# Designing a minibinder for a TusA family sulfurtransferase

The target is a TusA family sulfurtransferase from Thiomicrorhabdus indica.

Target sequence: MELEQLENQCQEHLNALGLKCPMPVIKLQQTARKLEKNAIISIDFDDPAGAKDIANWAKVNKHQIESLIDLEKGQRIYMSVLANKVTK

Starting design: SADDLIDEFLEKRISSGFISELFKEYRKARKKSKKAAEKVVDEQTEDAGEALFMNAKEFLEKRLGEDISEKEFEKIYYKNIKKFLEKKIEEQQQ

Predicted complex (target, then binder):
């Protein structure tokens, strides 16, 4: 899915800048529980371990990481909740 | 031991910021009842546990040199998180 489409479809934008492990993942987890399958969430974080923590958590919980973007301060992940894998 | 390795992982990965928020919520709930405070600990154990599950399992497997099933890992993992969080709350109370 292209970045512009992710931005347009994103239902929740989370700010986890300044938060350290495991708080960024918990914040994402609590929000994801409220959303329907295939909903798009974004989260901004600057914990150096944050991207790996989110990816590992998403894998176990069957969420799809759609994009990882470097920001001026930190990073942003776009994630789809319980997304079906699309494999060709 | 597996228990000691999980404790080592948790000491490294659970931030002081998380512990501060946990303690704040614990104290607020404790004013209501002991049961309310225990619920805070149980909910935070579940939340932190789910957040770190794969990271903790990978850490343990690497240190032991063998793969561990999710079912086997779960038998000891959440118990150790709860014990760890209870220890940190006790330390904050002085």
């Amino acid at each position: 899915m292209e970045l512009e489409q992710l931005e347009n479809q994103c239902q929740e934008h989370l700010n986890a800048l300044g938060l350290k492990c495991p708080m960024p993942v918990i914040k994402l987890q609590q929000t994801a529980r409220k959303l329907e399958k295939n909903a798009i969430i974004s989260i901004d974080f600057d914990d150096p371990a944050g991207a790996k923590d989110i990816a590992n958590w998403a894998k176990v919980n069957k969420h799809q990481i759609e994009s990882l973007i470097d920001l001026e301060k930190g990073q942003r992940i776009y994630m789809s909740v319980l997304a079906n894998k699309v494999t060709k | 031991s597996a228990d000691d390795l999980i404790d080592e992982f948790l000491e490294k990965r659970i931030s002081s910021g998380f512990i501060s928020e946990l303690f704040k919520e614990y104290r607020k709930a404790r004013k209501k009842s002991k049961k309310a405070a225990e619920k805070v600990v149980d909910e935070q154990t579940e939340d932190a546990g789910e957040a770190l599950f794969m990271n903790a399992k990978e850490f343990l497997e690497k240190r032991l040199g063998e793969d561990i099933s999710e079912k086997e890992f779960e038998k000891i993992y959440y118990k150790n998180i709860k014990k760890f969080l209870e220890k940190k709350i006790e330390e904050q109370q002085q």

The starting design is a helical minibinder of 94 residues. Its Arg13, Ser15 and Phe18 gather around the target's Lys20 to Ile26 stretch, while its helix 3 lies across the target helices carrying Arg33 and Asn56. Every structure and effect described here comes from computer prediction, not measurement.

Each design mutates the baseline, the best binder so far.

## Where helices 2 and 3 meet the target

Does mutating Glu50 to Lys and Glu58 to Ser gain or lose affinity?

Prediction: It loses a great deal. Both sit on the binder's helix 3. Glu50 forms a salt bridge with the target's Arg33, whereas lysine brings a like charge close, probably repelling it. Ser58 gives up a faint contact with the target's Asn56.

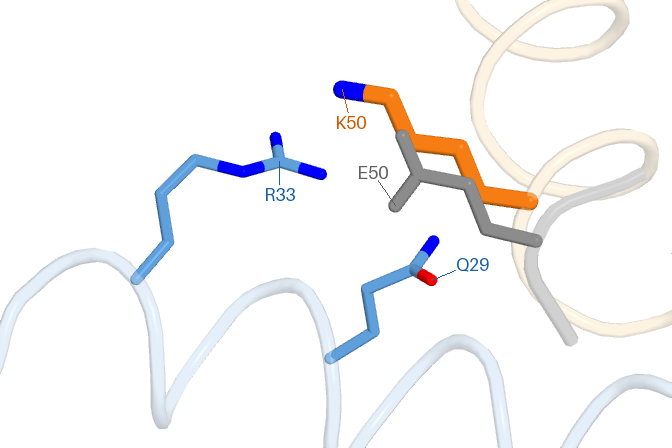
Glu50 to Lys near Gln29 and Arg33, with the old side chain gray, the new one orange and target residues blue. Dashes in these pictures mark polar contacts in a single prediction; the text counts only contacts that most of the models share.

Would Phe18 to Trp with Met54 to Phe compromise the binder's hold?

Prediction: Yes, severely. Phe18, on helix 2, rests against the target's Pro22, Met23 and Ile26, and Met54, on helix 3, against its Asn56 and Val60. The larger rings may not fit, but no reliable pose emerges to check.

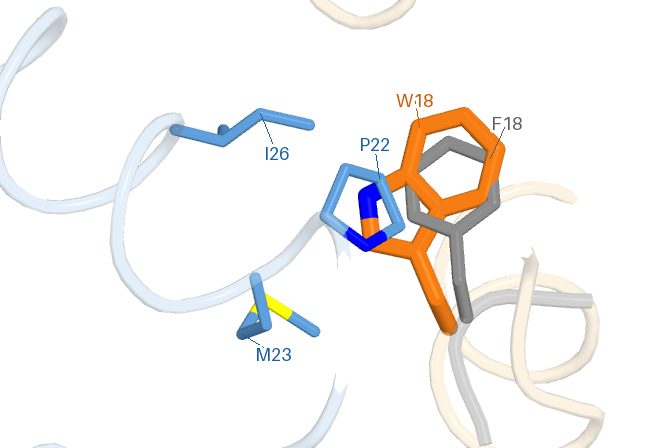
Phe18 to Trp beside the target's Pro22, Met23 and Ile26.

How do Phe18 to Tyr and Glu58 to Gly affect binding?

Prediction: Negatively, most likely. Tyrosine keeps the ring's partners, and the binder's Ile14 even gains contact with the target's Pro22. The cost could come from a hydroxyl on a nonpolar patch, or from glycine loosening helix 3.

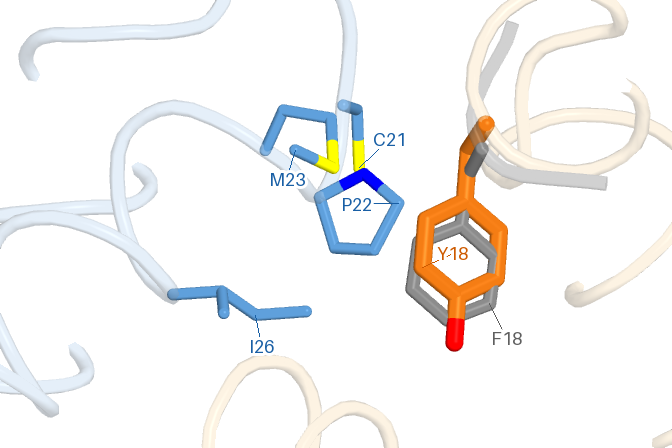
Phe18 to Tyr with the target's Cys21, Pro22, Met23 and Ile26.

Is Phe18 to Met with Glu58 to Phe an improvement or a regression?

Prediction: A large regression. Methionine reaches the target's Pro22 and Met23 but misses Ile26, suggesting it covers the patch less well than a ring. Phe58 finds no lasting partner.

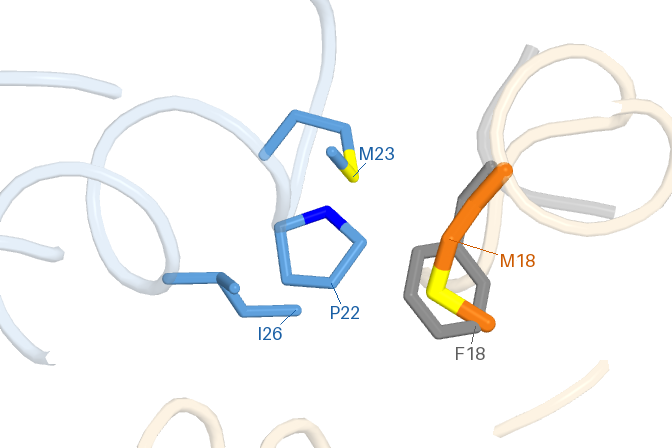
Phe18 to Met near the target's Pro22, Met23 and Ile26.

What affinity change is expected from Phe18 to Gly, Ala48 to Val, Glu50 to Lys and Ala51 to Arg?

Prediction: A steep decrease, with no dependable pose. In the baseline's helix 3, Ala48 grazes the target's Pro22 and Ile26, and Ala51 sits against its Val25. Crowding there, the missing ring and the reversed charge could all contribute.

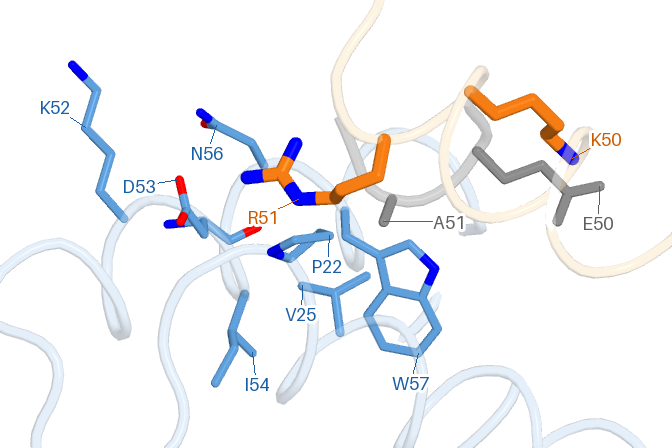
Ala51 to Arg and Glu50 to Lys, with target residues including Val25, Asp53 and Trp57.

## The face of helix 3 and its neighbors

Does mutating Ser16 to Lys and Met54 to Leu gain or lose affinity?

Prediction: It gains, and this design becomes the baseline. Leu54 meets the target's Asn56 and Val60 as methionine does, while position 16, on helix 2, has no stable contact either way. Leucine's lower flexibility may help, but the contacts don't explain the gain.

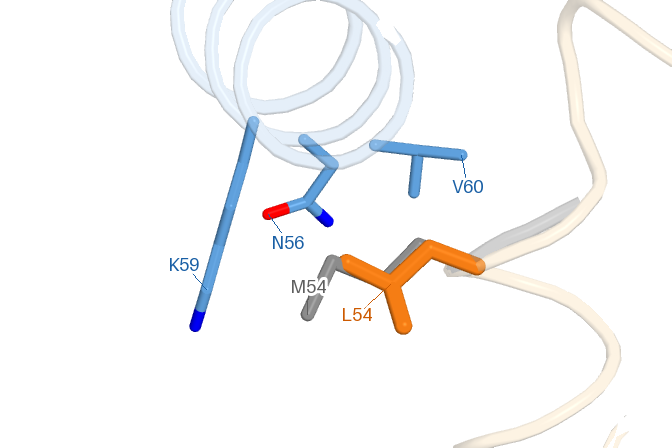
Met54 to Leu beside the target's Asn56, Lys59 and Val60.

Would Ala48 to Lys with Glu58 to Ser weaken the hold?

Prediction: Yes, drastically, and the binder's placement becomes uncertain. A long, charged lysine plausibly suits the space by the target's Pro22 and Ile26 poorly, though Ser58 may share the blame.

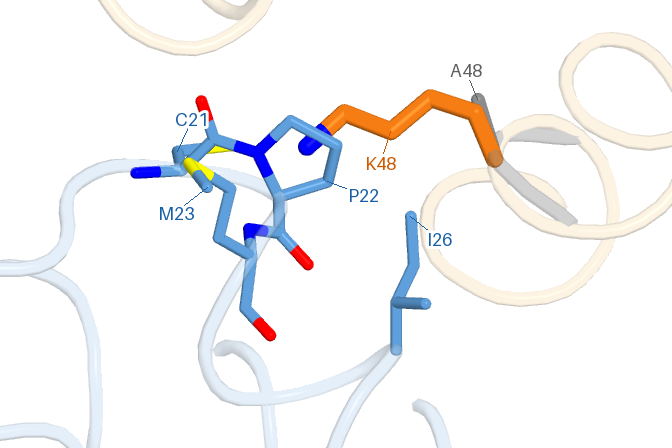
Ala48 to Lys, overlaid on the baseline's pose, near the target's Pro22, Met23 and Ile26.

What is the impact of Glu50 to Thr with Leu54 to Phe?

Prediction: Strongly negative. Thr50 trades the salt bridge to the target's Arg33 for a hydrogen bond to its Gln29. Phe54 keeps leucine's partners, but the binder's Leu52 loses the target's Cys21, hinting that the helix shifts.

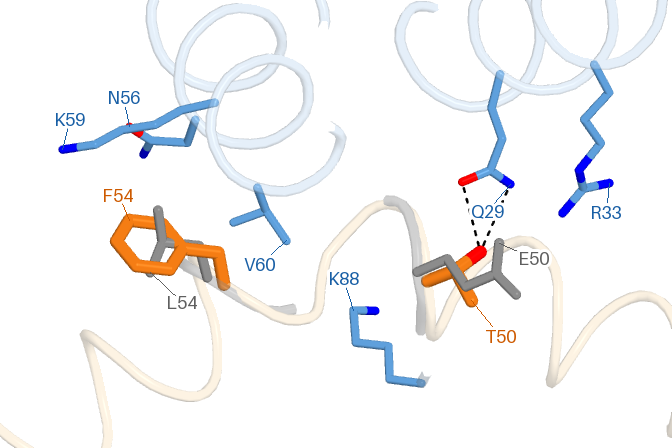
Glu50 to Thr and Leu54 to Phe, with the target's Gln29, Arg33, Asn56 and Val60.

Is Gly17 to Ile with Glu50 to Ser a step forward or back?

Prediction: Neither; it performs on par, and the baseline stays. Ser50 also swaps the salt bridge for a hydrogen bond to the target's Gln29, while the binder's Asp47 loses its backbone hydrogen bond to that residue. On helix 2, Gly17 only brushes the target's Met23, whereas Ile17 nestles against Lys20 and Met23, perhaps compensating.

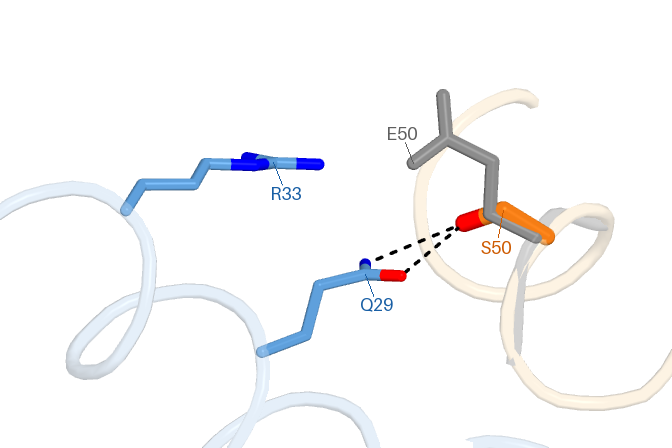
Glu50 to Ser near the target's Gln29 and Arg33.

How should affinity change with Ala48 to Tyr and Ala51 to Trp?

Prediction: A sharp decrease. No credible pose results, perhaps because two bulky rings replace methyl groups that let helix 3 approach the target's Pro22, Val25 and Ile26.

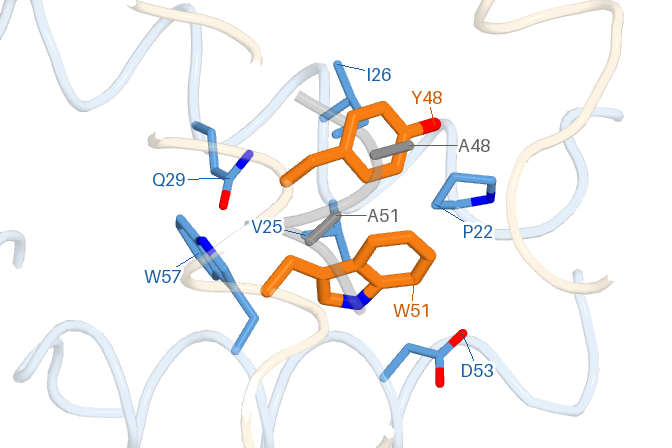
Ala51 to Trp and Ala48 to Tyr, with the target's Pro22, Val25, Ile26 and Trp57.

## Polar contacts along helix 3

Is affinity gained or lost with Ser20 to Arg and Asp47 to Glu?

Prediction: Gained, and both mutations carry forward. Like aspartate, Glu47 touches the target's Ile26, pairs with Arg33 and makes a backbone hydrogen bond with Gln29. Its other hydrogen bond moves from Gln30 to Gln29, so the longer reach may fit better. Position 20, on helix 2, has no regular partner before or after.

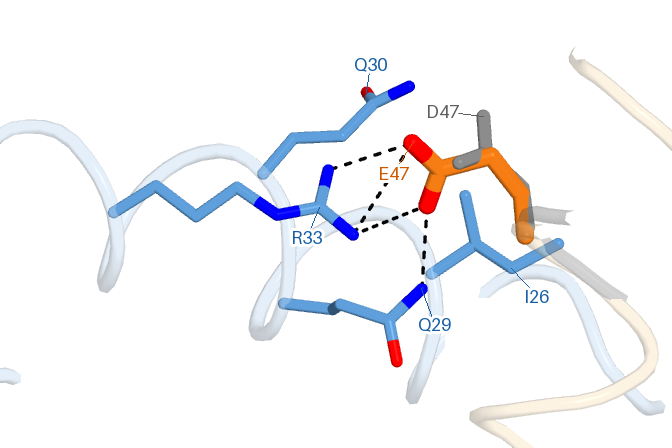
Asp47 to Glu among the target's Ile26, Gln29, Gln30 and Arg33.

Would Asp4 to Ala, Asp7 to Lys, Asn55 to Ser and Glu58 to Gln loosen the hold?

Prediction: Unlikely; it probably tightens, and all four join the baseline. Ser55 preserves asparagine's hydrogen bonds to the target's Asp53 and Asn56, and Gln58 turns a glancing contact with Asn56 into a hydrogen bond. The helix 1 mutations, at 4 and 7, make no lasting contact. The new bond may help, but no mutation is tested alone.

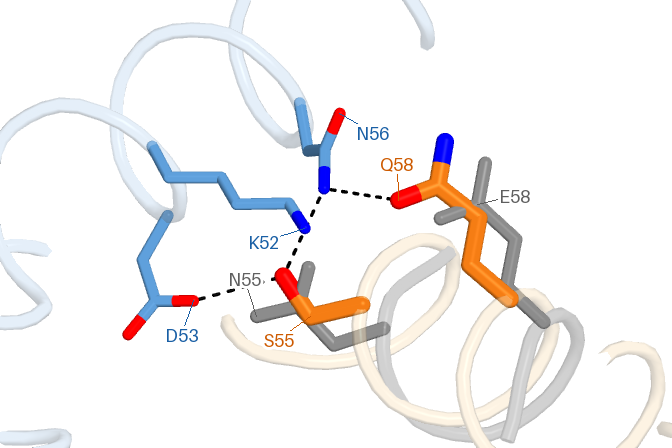
Asn55 to Ser and Glu58 to Gln beside the target's Lys52, Asp53 and Asn56.

## From the target's Cys21 to its Val60

How do Arg13 to Lys, Gly17 to Ala, Phe18 to Tyr and Ala51 to Ser affect binding?

Prediction: Very negatively. On helix 1, Lys13 keeps arginine's packing with the target's Cys21 and salt bridge to Asp53. Ser51 still meets the target's Val25, though with a polar group. Tyr18 loses Ile26, Ala17 makes no stable contact, and the binder's Ile14, Leu52 and Ser55 each lose a partner. Individually modest changes seem to add up.

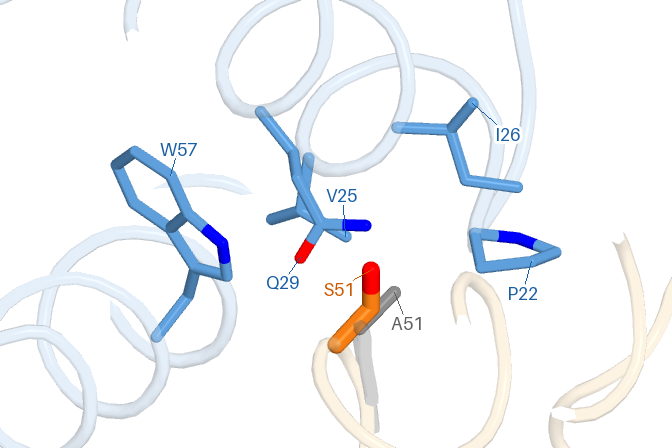
Ala51 to Ser near the target's Pro22, Val25, Ile26 and Trp57.

Is Arg13 to Phe with Ala48 to Tyr an improvement or a regression?

Prediction: A major regression, with no trustworthy pose. Phenylalanine cannot form a salt bridge with the target's Asp53, and tyrosine may again crowd position 48.

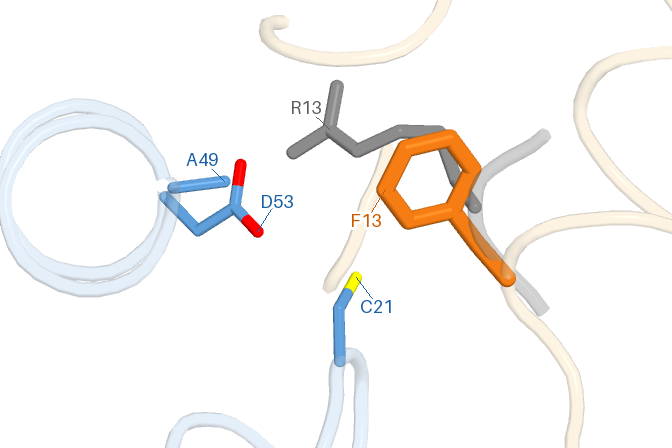
Arg13 to Phe beside the target's Cys21, Ala49 and Asp53.

What happens to affinity with Arg13 to Ala and Ala51 to Lys?

Prediction: It falls steeply, and the docking is unresolved. Ala13 removes the charge that pairs with the target's Asp53, while Lys51 puts a long, charged chain where alanine meets nonpolar Val25. Either could be responsible.

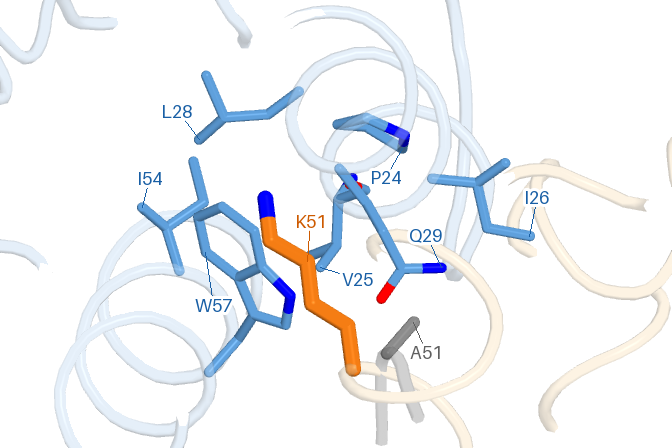
Ala51 to Lys, overlaid on the baseline's pose, near the target's Val25, Ile26 and Trp57.

Does mutating Phe18 to Met and Glu50 to Leu gain or lose affinity?

Prediction: It loses affinity. Met18 again misses the target's Ile26. Leu50 gives up the salt bridge and only skims the target's Gln29, Arg33 and Trp57. The binder's Ile14 and Leu52 also lose packing, suggesting a looser fit.

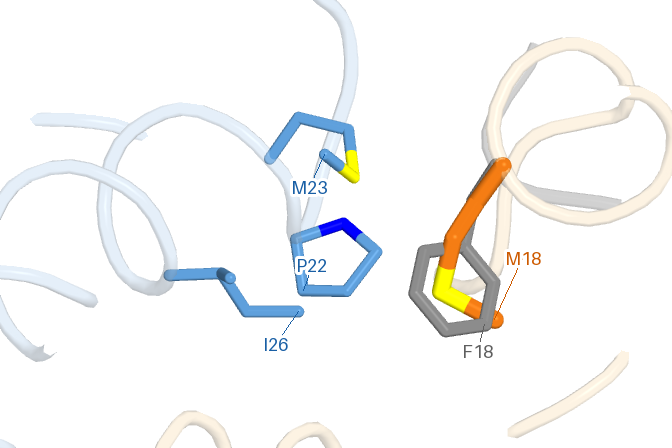
Phe18 to Met with the target's Pro22, Met23 and Ile26.

Would Leu54 to Trp with Gln58 to Gly compromise the hold?

Prediction: Yes, badly. Trp54 keeps the target's Val60 but loses Asn56, and Gly58 drops the hydrogen bond to that same asparagine. The binder's Ile14 also leaves the target's Pro22. Bulk and a more flexible helix may both hurt.

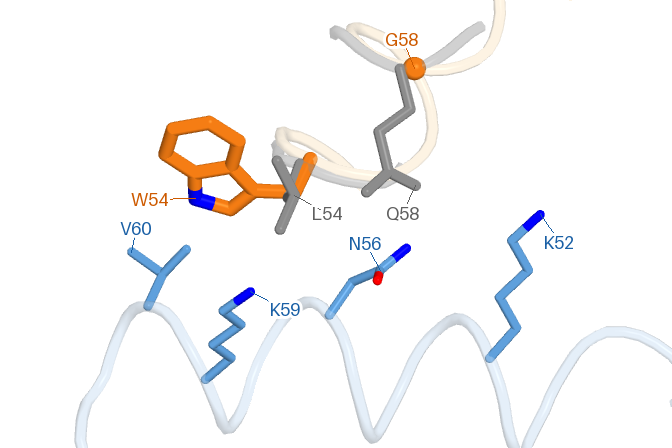
Leu54 to Trp and Gln58 to Gly near the target's Asn56, Lys59 and Val60.

## What this target wants

The best design combines Asp4 to Ala, Asp7 to Lys, Ser16 to Lys, Ser20 to Arg, Asp47 to Glu, Met54 to Leu, Asn55 to Ser and Glu58 to Gln. It is predicted to bind far better than the start, with a confidently modelled interface.

Final sequence: SADALIKEFLEKRISKGFIRELFKEYRKARKKSKKAAEKVVDEQTEEAGEALFLSAKQFLEKRLGEDISEKEFEKIYYKNIKKFLEKKIEEQQQ

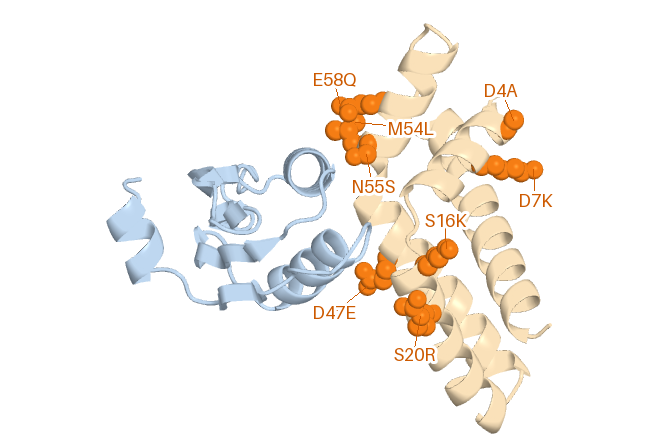
The final complex, with the target pale blue, the binder pale orange and side chains that differ from the start as orange spheres.

Because mutations come in groups, preferences at single positions are inferences. Around the target's Cys21 and Pro22, the predictions favor the binder's Phe18 and Arg13, the latter also pairing with the target's Asp53. The binder's Ile14, Ser15 and Leu52 add packing and hydrogen bonds there.

On helix 3, they favor small alanines at 48 and 51, and leucine at 54 against the target's Val60. Glutamates at 47 and 50 complement the target's Arg33, although Ser50 is tolerated alongside Ile17. Ser55 and Gln58 supply neutral hydrogen-bonding groups for the target's Asn56.

The predictions argue against replacing Phe18 or Arg13, enlarging 48 or 51, and placing aromatic rings at 54, lysine at 50 or glycine at 58.